The chemical problem at this site is to cover a mixed surface, where an exposed strand edge offers backbone hydrogen bonds, a helix carries both greasy and charged side chains, and loops lie alongside. The target is a fungal D-isomer specific 2-hydroxyacid dehydrogenase, and the binder is a 64-residue minibinder.

Target sequence: MARAGYDNIDVVACTARNILVSNCPEVVDDATADTAVFLILAALRGFNNGIMSIRNRTWTGHVPPGPLGHDPQGKTLGILGLGGIGINLKKKMEMFGMKVIYHNRSPSVLSDGAEYVSFDELLAKSDVLSLNLPLNVNTRNIISTGEFEKMKDGIVIVNTARGGVLDEDALVKALDSGKVLSVGLDVYQSEPDIHPGLLSNPHVCMLPHMGTSTVETKTKMEECTISNVRSGILTGRLVTLVPEQSKLESVPTR

Starting binder: HRRLDSFDILVVFPPDEDSPPEVVFIRFIRDDDGRLKLEFDAKADPEFAERIRKLVREVIEEVN

In silico complex, binder last:
């Protein structure tokens, strides 16, 4: 099961110190999935190249620069890491006519009807691959040279999760060879430094890690925080306590 | 002891790179009179953190 944004927190140490932890599930799902929708379309259609051609004054007004793009309709979206954001993205891209498959370490009980496949099947069948994994020792560079070799020629890849799950040296080589058609990135291995091979490649659409940057999402974060604070003070329990702490006794109140 | 001398909450928001995630740490300390005192720390956008801090303080004032 993909965890919602607290993979870097030592919950065991927090429990030992009587620190209650909340990850505020679902509050970022819409904004992050919307960003992935944008990146999927931008990578399929070459929107970055189009935008830059106007700003660089290289568009002559007769034809769009670069090769023809690709429609999403009828294509397979593979989601690596189907959690709250992944399910949100699935629903949105199904409205664009995509078929959705996914891989987690085990089938998700909340898959919303998405087809579970093995990791190798995910790589082999995806026309667009969305990375939605947390970063840990098991997921660092999980998409690298060997994985690119198993992918369809001309695959599109998007990453709104963590830069460290995608080997950027290998990605640049896969882009240069044409194995990967294009990518959409909101996250990078060495932020804010951008790999030169990505920065110079017109098939790379890049955002500056802005997937949750909306007024509405920040408001939801504030509301979730206050709800948990109020509940903790009044009842000794959090509204959205992380599951790892679900067996804790209530913290005594007055 | 029926109540804690302190009560701690860590609220975690999704990480935005290899750096630590945005977090808000809130400690409530009951003094000898039973009133809640607030200790607040954050690694997050300063305007967001300050908005949270003010809202948490309002909750404390309501409870006291």
């Amino acid at each position: 099961m993909a965890r919602a944004g607290y993979d870097n927190i030592d919950v065991v140490a927090c429990t030992a110190r009587n620190i209650l932890v909340s990850n505020c599930p679902e509050v970022v799902d819409d904004a992050t999935a919307d960003t992935a929708v944008f990146l999927i379309l931008a990578a399929l259609r070459g929107f970055n190249n189009g935008i830059m051609s106007i700003r660089n004054r290289t568009w002559t007004g007769h034809v769009p620069p670069g090769p023809l793009g690709h429609d999403p309709q009828g294509k397979t979206l593979g989601i690596l890491g189907l959690g709250g954001i992944g399910i949100n993205l699935k629903k949105k891209m199904e409205m664009f006519g995509m078929k959705v498959i996914y891989h987690n370490r085990s089938p998700s009980v909340l898959s919303d009807g998405a087809e579970y496949v093995s990791f190798d099947e995910l790589l082999a069948k995806s026309d667009v691959l969305s990375l939605n994994l947390p970063l840990n020792v098991n997921t660092r560079n999980i998409i690298s040279t060997g994985e690119f070799e198993k992918m369809k020629d001309g695959i599109v890849i998007v990453n709104t999760a963590r830069g460290g799950v995608l080997d950027e040296d290998a990605l640049v080589k896969a882009l240069d060879s044409g194995k990967v058609l294009s990518v959409g990135l909101d996250v990078y291995q060495s932020e804010p430094d951008i790999h030169p091979g990505l920065l110079s490649n017109p098939h790379v659409c890049m955002l500056p890690h802005m997937g949750t940057s909306t007024v509405e999402t920040k408001t939801k974060m504030e509301e979730c925080t206050i709800s948990n604070v109020r509940s903790g003070i009044l009842t000794g329990r959090l509204v959205t306590l992380v599951p790892e702490q679900s067996k804790l006794e209530s913290v005594p109140t007055r | 002891h029926r109540r804690l001398d302190s009560f701690d909450i860590l609220v975690v928001f999704p990480p935005d790179e290899d750096s630590p995630p945005e977090v808000v740490f809130i400690r409530f300390i009951r003094d000898d009179d039973g009133r809640l005192k607030l200790e607040f720390d954050a690694k997050a956008d300063p305007e967001f953190a300050e908005r949270i801090r003010k809202l948490v303080r309002e909750v404390i004032e309501e409870v006291n």

All structures and effects here come from computation, not experiment. Each trial edits the template, the best design so far. Numbered positions are the binder's, while residues written like K218 are the target's.

## Trial 1

Position 60, in the binder's helix, grazes target I233. What does I to A at position 60 do?

Result: The edit is predicted to be neutral. Alanine makes no steady contact, suggesting that the original touch matters little.

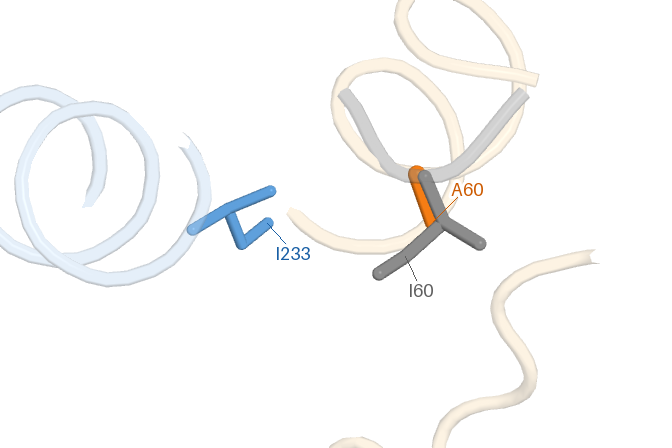
I to A at position 60 near target I233, with the old side chain gray, the new one orange and the target blue. These views use one predicted model apiece and draw its polar contacts as dashes; the text counts only contacts that most of the models share.

## Trial 2

The loop proline packs on target G5 and R162. What follows from P to E at position 15?

Result: No change is predicted. A backbone hydrogen bond to R162 replaces the packing, perhaps an even trade.

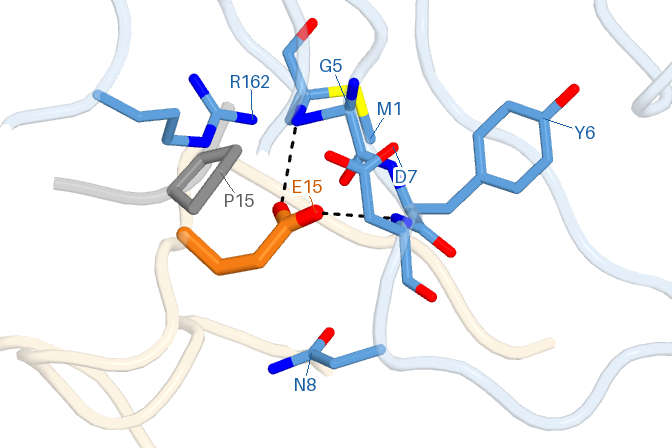
P to E at position 15, with target G5 and R162.

## Trial 3

The next loop residue rests against target H209. How does D to E at position 16 fare?

Result: It is predicted to be neutral. The longer acid still packs on H209, with much the same chemistry.

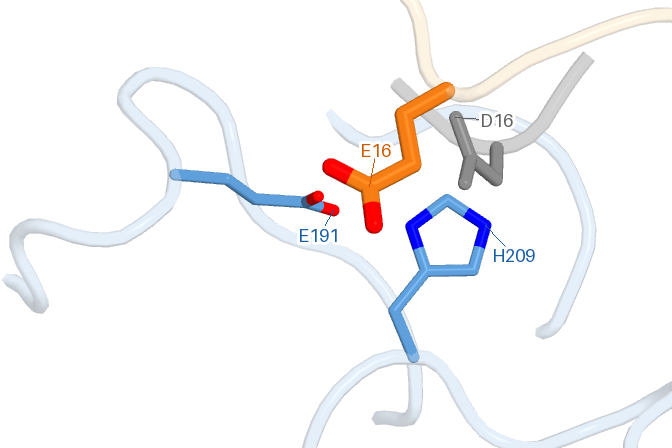
D to E at position 16, with target E191 and H209.

## Trial 4

Position 11, in the first strand, brushes target S22, C24 and T225, and position 13 packs on M221. What about V to L at position 11 with F to L at position 13?

Result: Predicted binding holds steady. Position 11 now packs on T225 and position 13 loses its contact. The proline at position 14 takes up M221, possibly compensating.

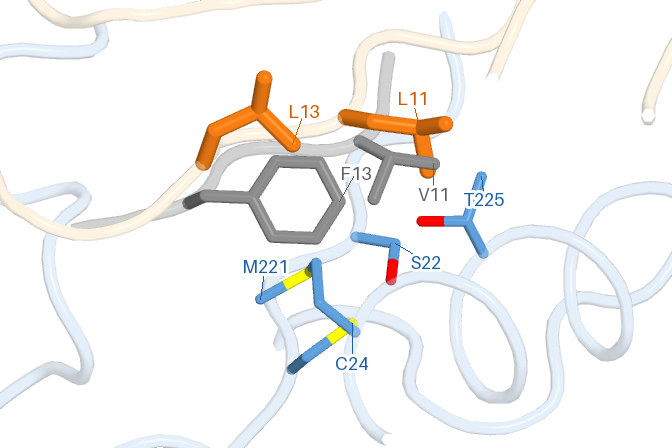
V to L at position 11 and F to L at position 13, with target M221 and T225.

## Trial 5

The loop aspartate still lies against target H209. What does D to F at position 16 do?

Result: This is a predicted gain and becomes the template. The ring only skims H209 and T212, so contacts do not explain it. Since glutamate changed nothing, shedding the charge may help.

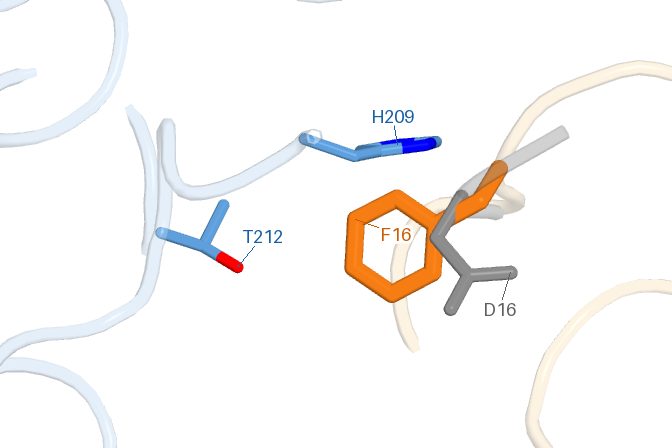
D to F at position 16, with target H209 and T212.

## Trial 6

The valine ending the first strand packs on target Y6 and I9 and pairs backbones with S22. What comes of V to N at position 12?

Result: The edit is predicted to diminish binding. Asparagine keeps those contacts and adds hydrogen bonds to G5, N23 and C24, while the binder's helix loses some packing. The new bonds may not repay the cost of stripping water from an amide.

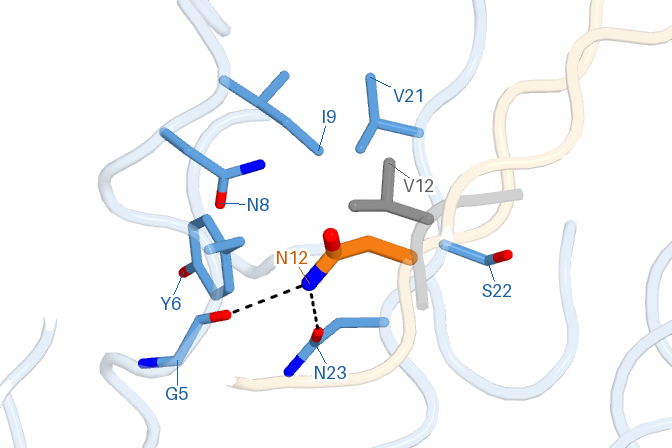
V to N at position 12, with target G5, Y6, I9, S22 and N23.

## Trial 7

Position 20, in the loop, has no steady target contact. How does P to E at position 20 fare?

Result: It is predicted to be beneficial and is carried forward. Glutamate only grazes target R3, so charge attraction or a freer loop is a tentative explanation.

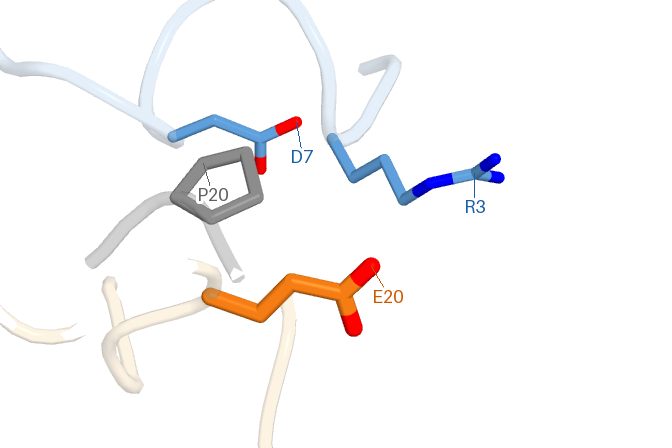
P to E at position 20, with target R3 and D7.

## Trial 8

Position 9, in the first strand, packs on target V229 and L238, and position 22 forms a salt bridge with K218. What follows from I to S at position 9 with E to W at position 22?

Result: A large loss is predicted. Serine barely reaches I19, L20 and L238, and tryptophan only brushes K218 and M221. Lost hydrophobic packing, the lost charge pair or both could be responsible.

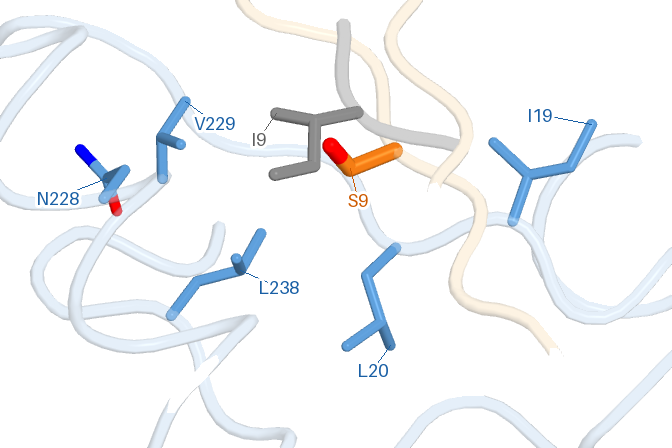
I to S at position 9, with target L20, V229 and L238.

## Trial 9

Position 7, in the first strand, packs on target L20, G232, G236 and T253, while position 21 now lacks steady contacts. What about F to L at position 7 with P to A at position 21?

Result: The pair is predicted to boost binding, and both edits stay. Leucine packs on L20, G232 and I233, alanine grazes R162, and loop positions 17 and 18 reach P134 through N136. Either edit might have helped the binder settle.

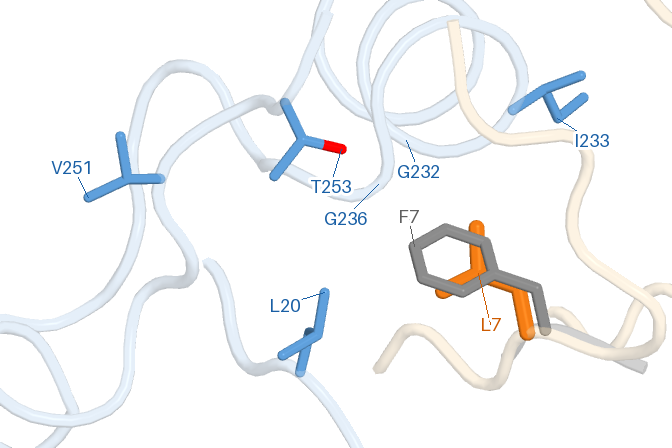
F to L at position 7, with target L20, G232 and I233.

## Trial 10

Position 1 has no steady contact, position 2 skims target T253, and position 14 packs on V27 and V28. Position 17 makes a backbone hydrogen bond to N136 but sits near the like-charged E244. What happens with H to S at position 1, R to Y at position 2, P to D at position 14 and E to I at position 17?

Result: The set gives a predicted gain and enters the template. Aspartate forms a salt bridge with R162, isoleucine packs on target I9, V11 and N23, and positions 1 and 2 make no steady contact. Better charge matching and hydrophobic cover are plausible causes, though no edit is isolated.

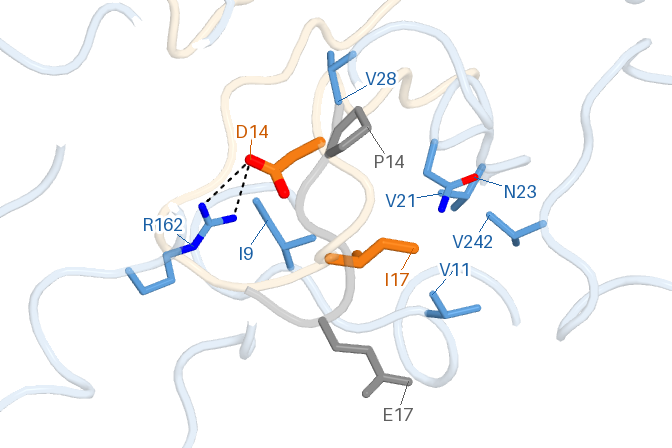
P to D at position 14 and E to I at position 17, with target I9, V11, N23 and R162.

## Trial 11

Position 13 packs on target C24 and M221, and position 14 pairs with R162. Position 16 now covers N132 through P134, A161 and R162, while position 59 lies on I226, V229 and R230. What about F to Y at position 13, D to Y at position 14, F to S at position 16 and V to L at position 59?

Result: Together they are predicted to be deleterious. The tyrosines hydrogen-bond to T225 and the T160 backbone, but position 14 loses its salt bridge, serine keeps only P134, and leucine leaves I226. These losses probably outweigh the new bonds.

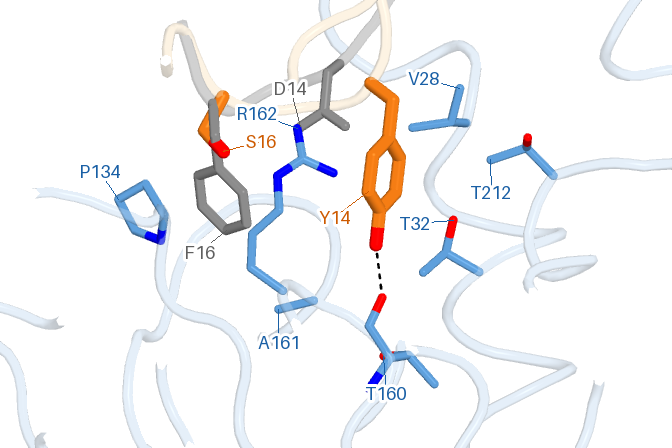
D to Y at position 14 and F to S at position 16, with target P134, T160 and R162.

## Trial 12

Near the binder's N-terminus, an arginine brushes target R254. What does R to D at position 3 do?

Result: The charge reversal is predicted to be neutral. Aspartate finds no steady partner, so this position probably contributes little.

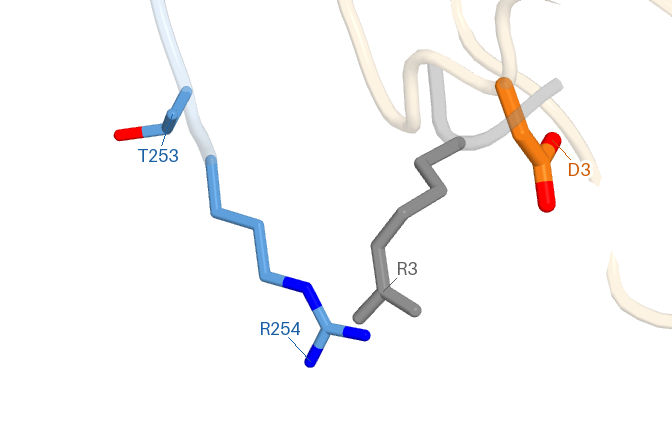
R to D at position 3, with target T253 and R254.

## Trial 13

Position 4 packs on target I233. Position 10 packs on V21 and pairs backbones with L20 and S22. What follows from L to T at position 4 with L to I at position 10?

Result: Predicted binding is about the same. Threonine lets go of I233, and isoleucine shifts to target I9 and I19. The strand pairing survives, which may explain the tolerance.

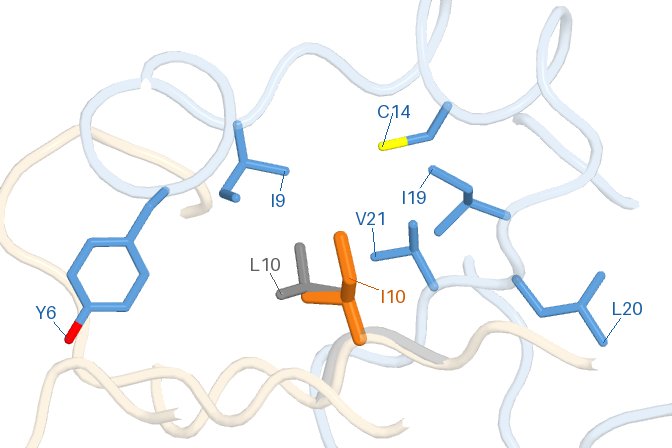
L to I at position 10, with target I9, I19, L20 and V21.

## Trial 14

Position 20 now packs on target L135 and R162, and position 25 on I19. Position 42 grazes M1 and Y6, and position 51 forms a salt bridge with E222. What about E to G at position 20, F to Y at position 25, A to G at position 42 and R to T at position 51?

Result: The combination is predicted to diminish binding sharply. Tyrosine keeps I19, neither glycine holds a contact, and threonine packs on E222 without pairing charges. Lost contacts and a floppier backbone may share the blame.

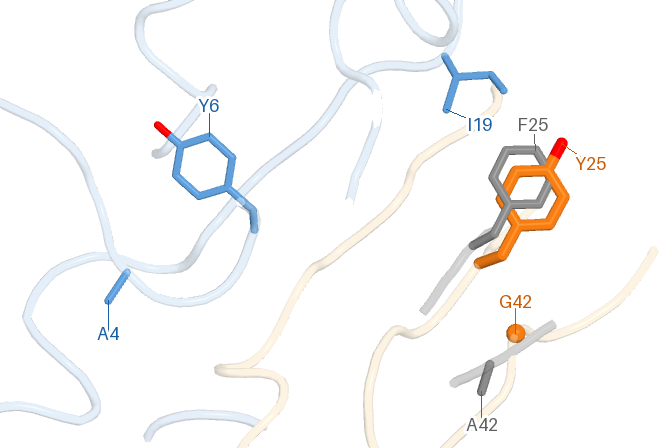
F to Y at position 25 and A to G at position 42, with target A4, Y6 and I19.

## Trial 15

The serine opening the first strand has no steady target contact. How does S to Q at position 6 fare?

Result: It is predicted to be neutral. Glutamine also stays clear of the target, probably facing solvent.

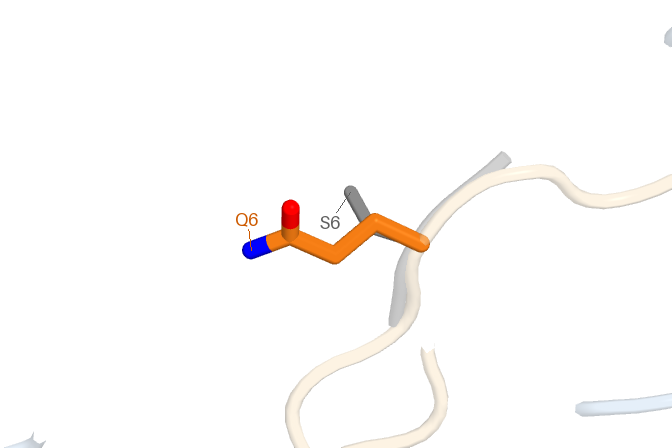
S to Q at position 6, with no target residue close enough to draw.

## Trial 16

The strand valine lightly touches target S22, C24 and T225. What does V to Y at position 11 do?

Result: The outcome is a predicted loss. Tyrosine packs widely and hydrogen-bonds to N228 and the N23 backbone, but positions 13 and 17 shed contacts and the K218 salt bridge disappears. Leucine was tolerated in trial 4, so the larger ring may crowd the interface.

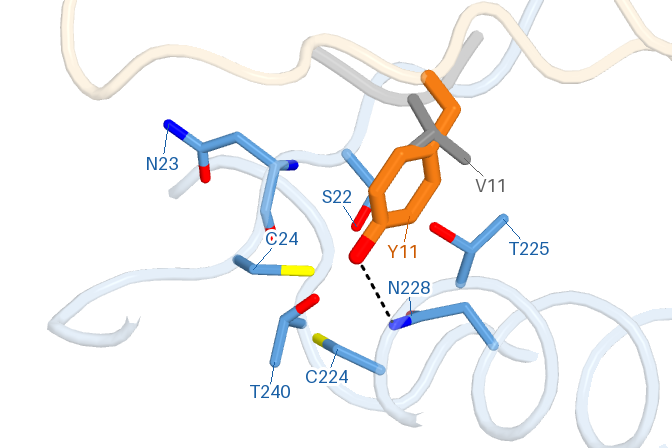
V to Y at position 11, with target N23, C24, T225 and N228.

## Trial 17

Position 18 hydrogen-bonds to the target L135 backbone and forms a salt bridge with R162. Position 62, in the helix, pairs with R230. What follows from D to S at position 18 with E to R at position 62?

Result: No net change is predicted. Serine hydrogen-bonds to target D7 and R162, perhaps compensating, while arginine sits beside the like-charged R230. Neither salt bridge appears essential.

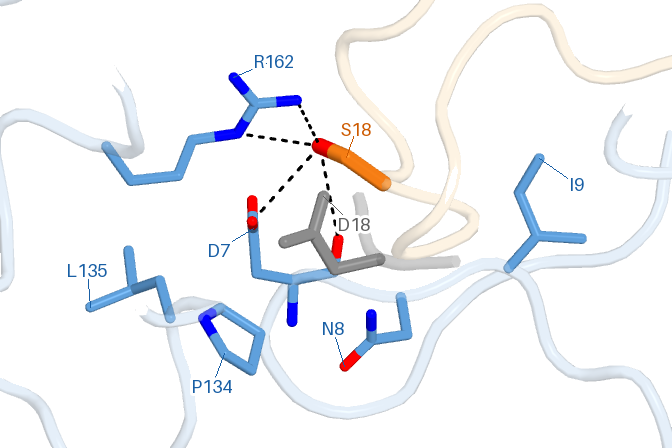
D to S at position 18, with target D7, L135 and R162.

## What the target wants

The best design carries the edits of trials 5, 7, 9 and 10, and is predicted to bind far better than the start.

Final binder: SYRLDSLDILVVFDPFIDSEAEVVFIRFIRDDDGRLKLEFDAKADPEFAERIRKLVREVIEEVN

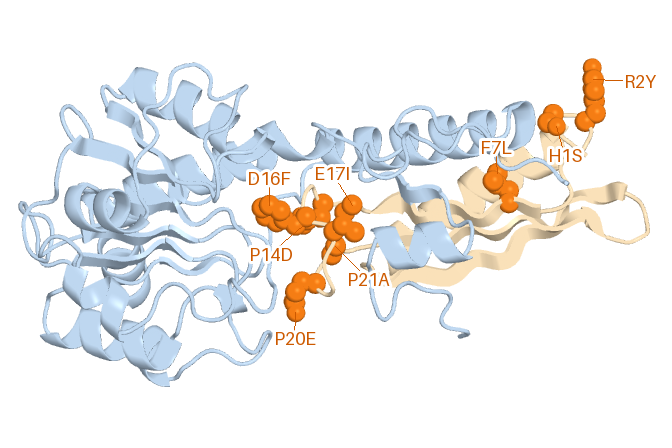
The final complex, with the target pale blue, the binder pale orange and side chains that differ from the start as orange spheres.

The predictions favor a strand whose positions 8, 10 and 12 pair backbones with target L20 and S22. Hydrophobic side chains at positions 7 and 9, and at helix positions 48, 52, 55, 56, 59 and 63, cover the target helix from M221 to I233. In the loop, they favor phenylalanine at position 16 by P134, isoleucine at position 17 by target I9 and V11, and acids at positions 14 and 20 near R162. The best design also keeps an acid at position 22 for K218 and a base at position 51 for E222, though several of these preferences rest on combined edits.

The predictions disfavor a bulky ring at position 11, a polar amide at position 12, and edit sets that trade hydrophobic packing or salt bridges for serine or glycine, with position 18 a tolerated exception. Extra hydrogen bonds alone do not ensure a predicted gain.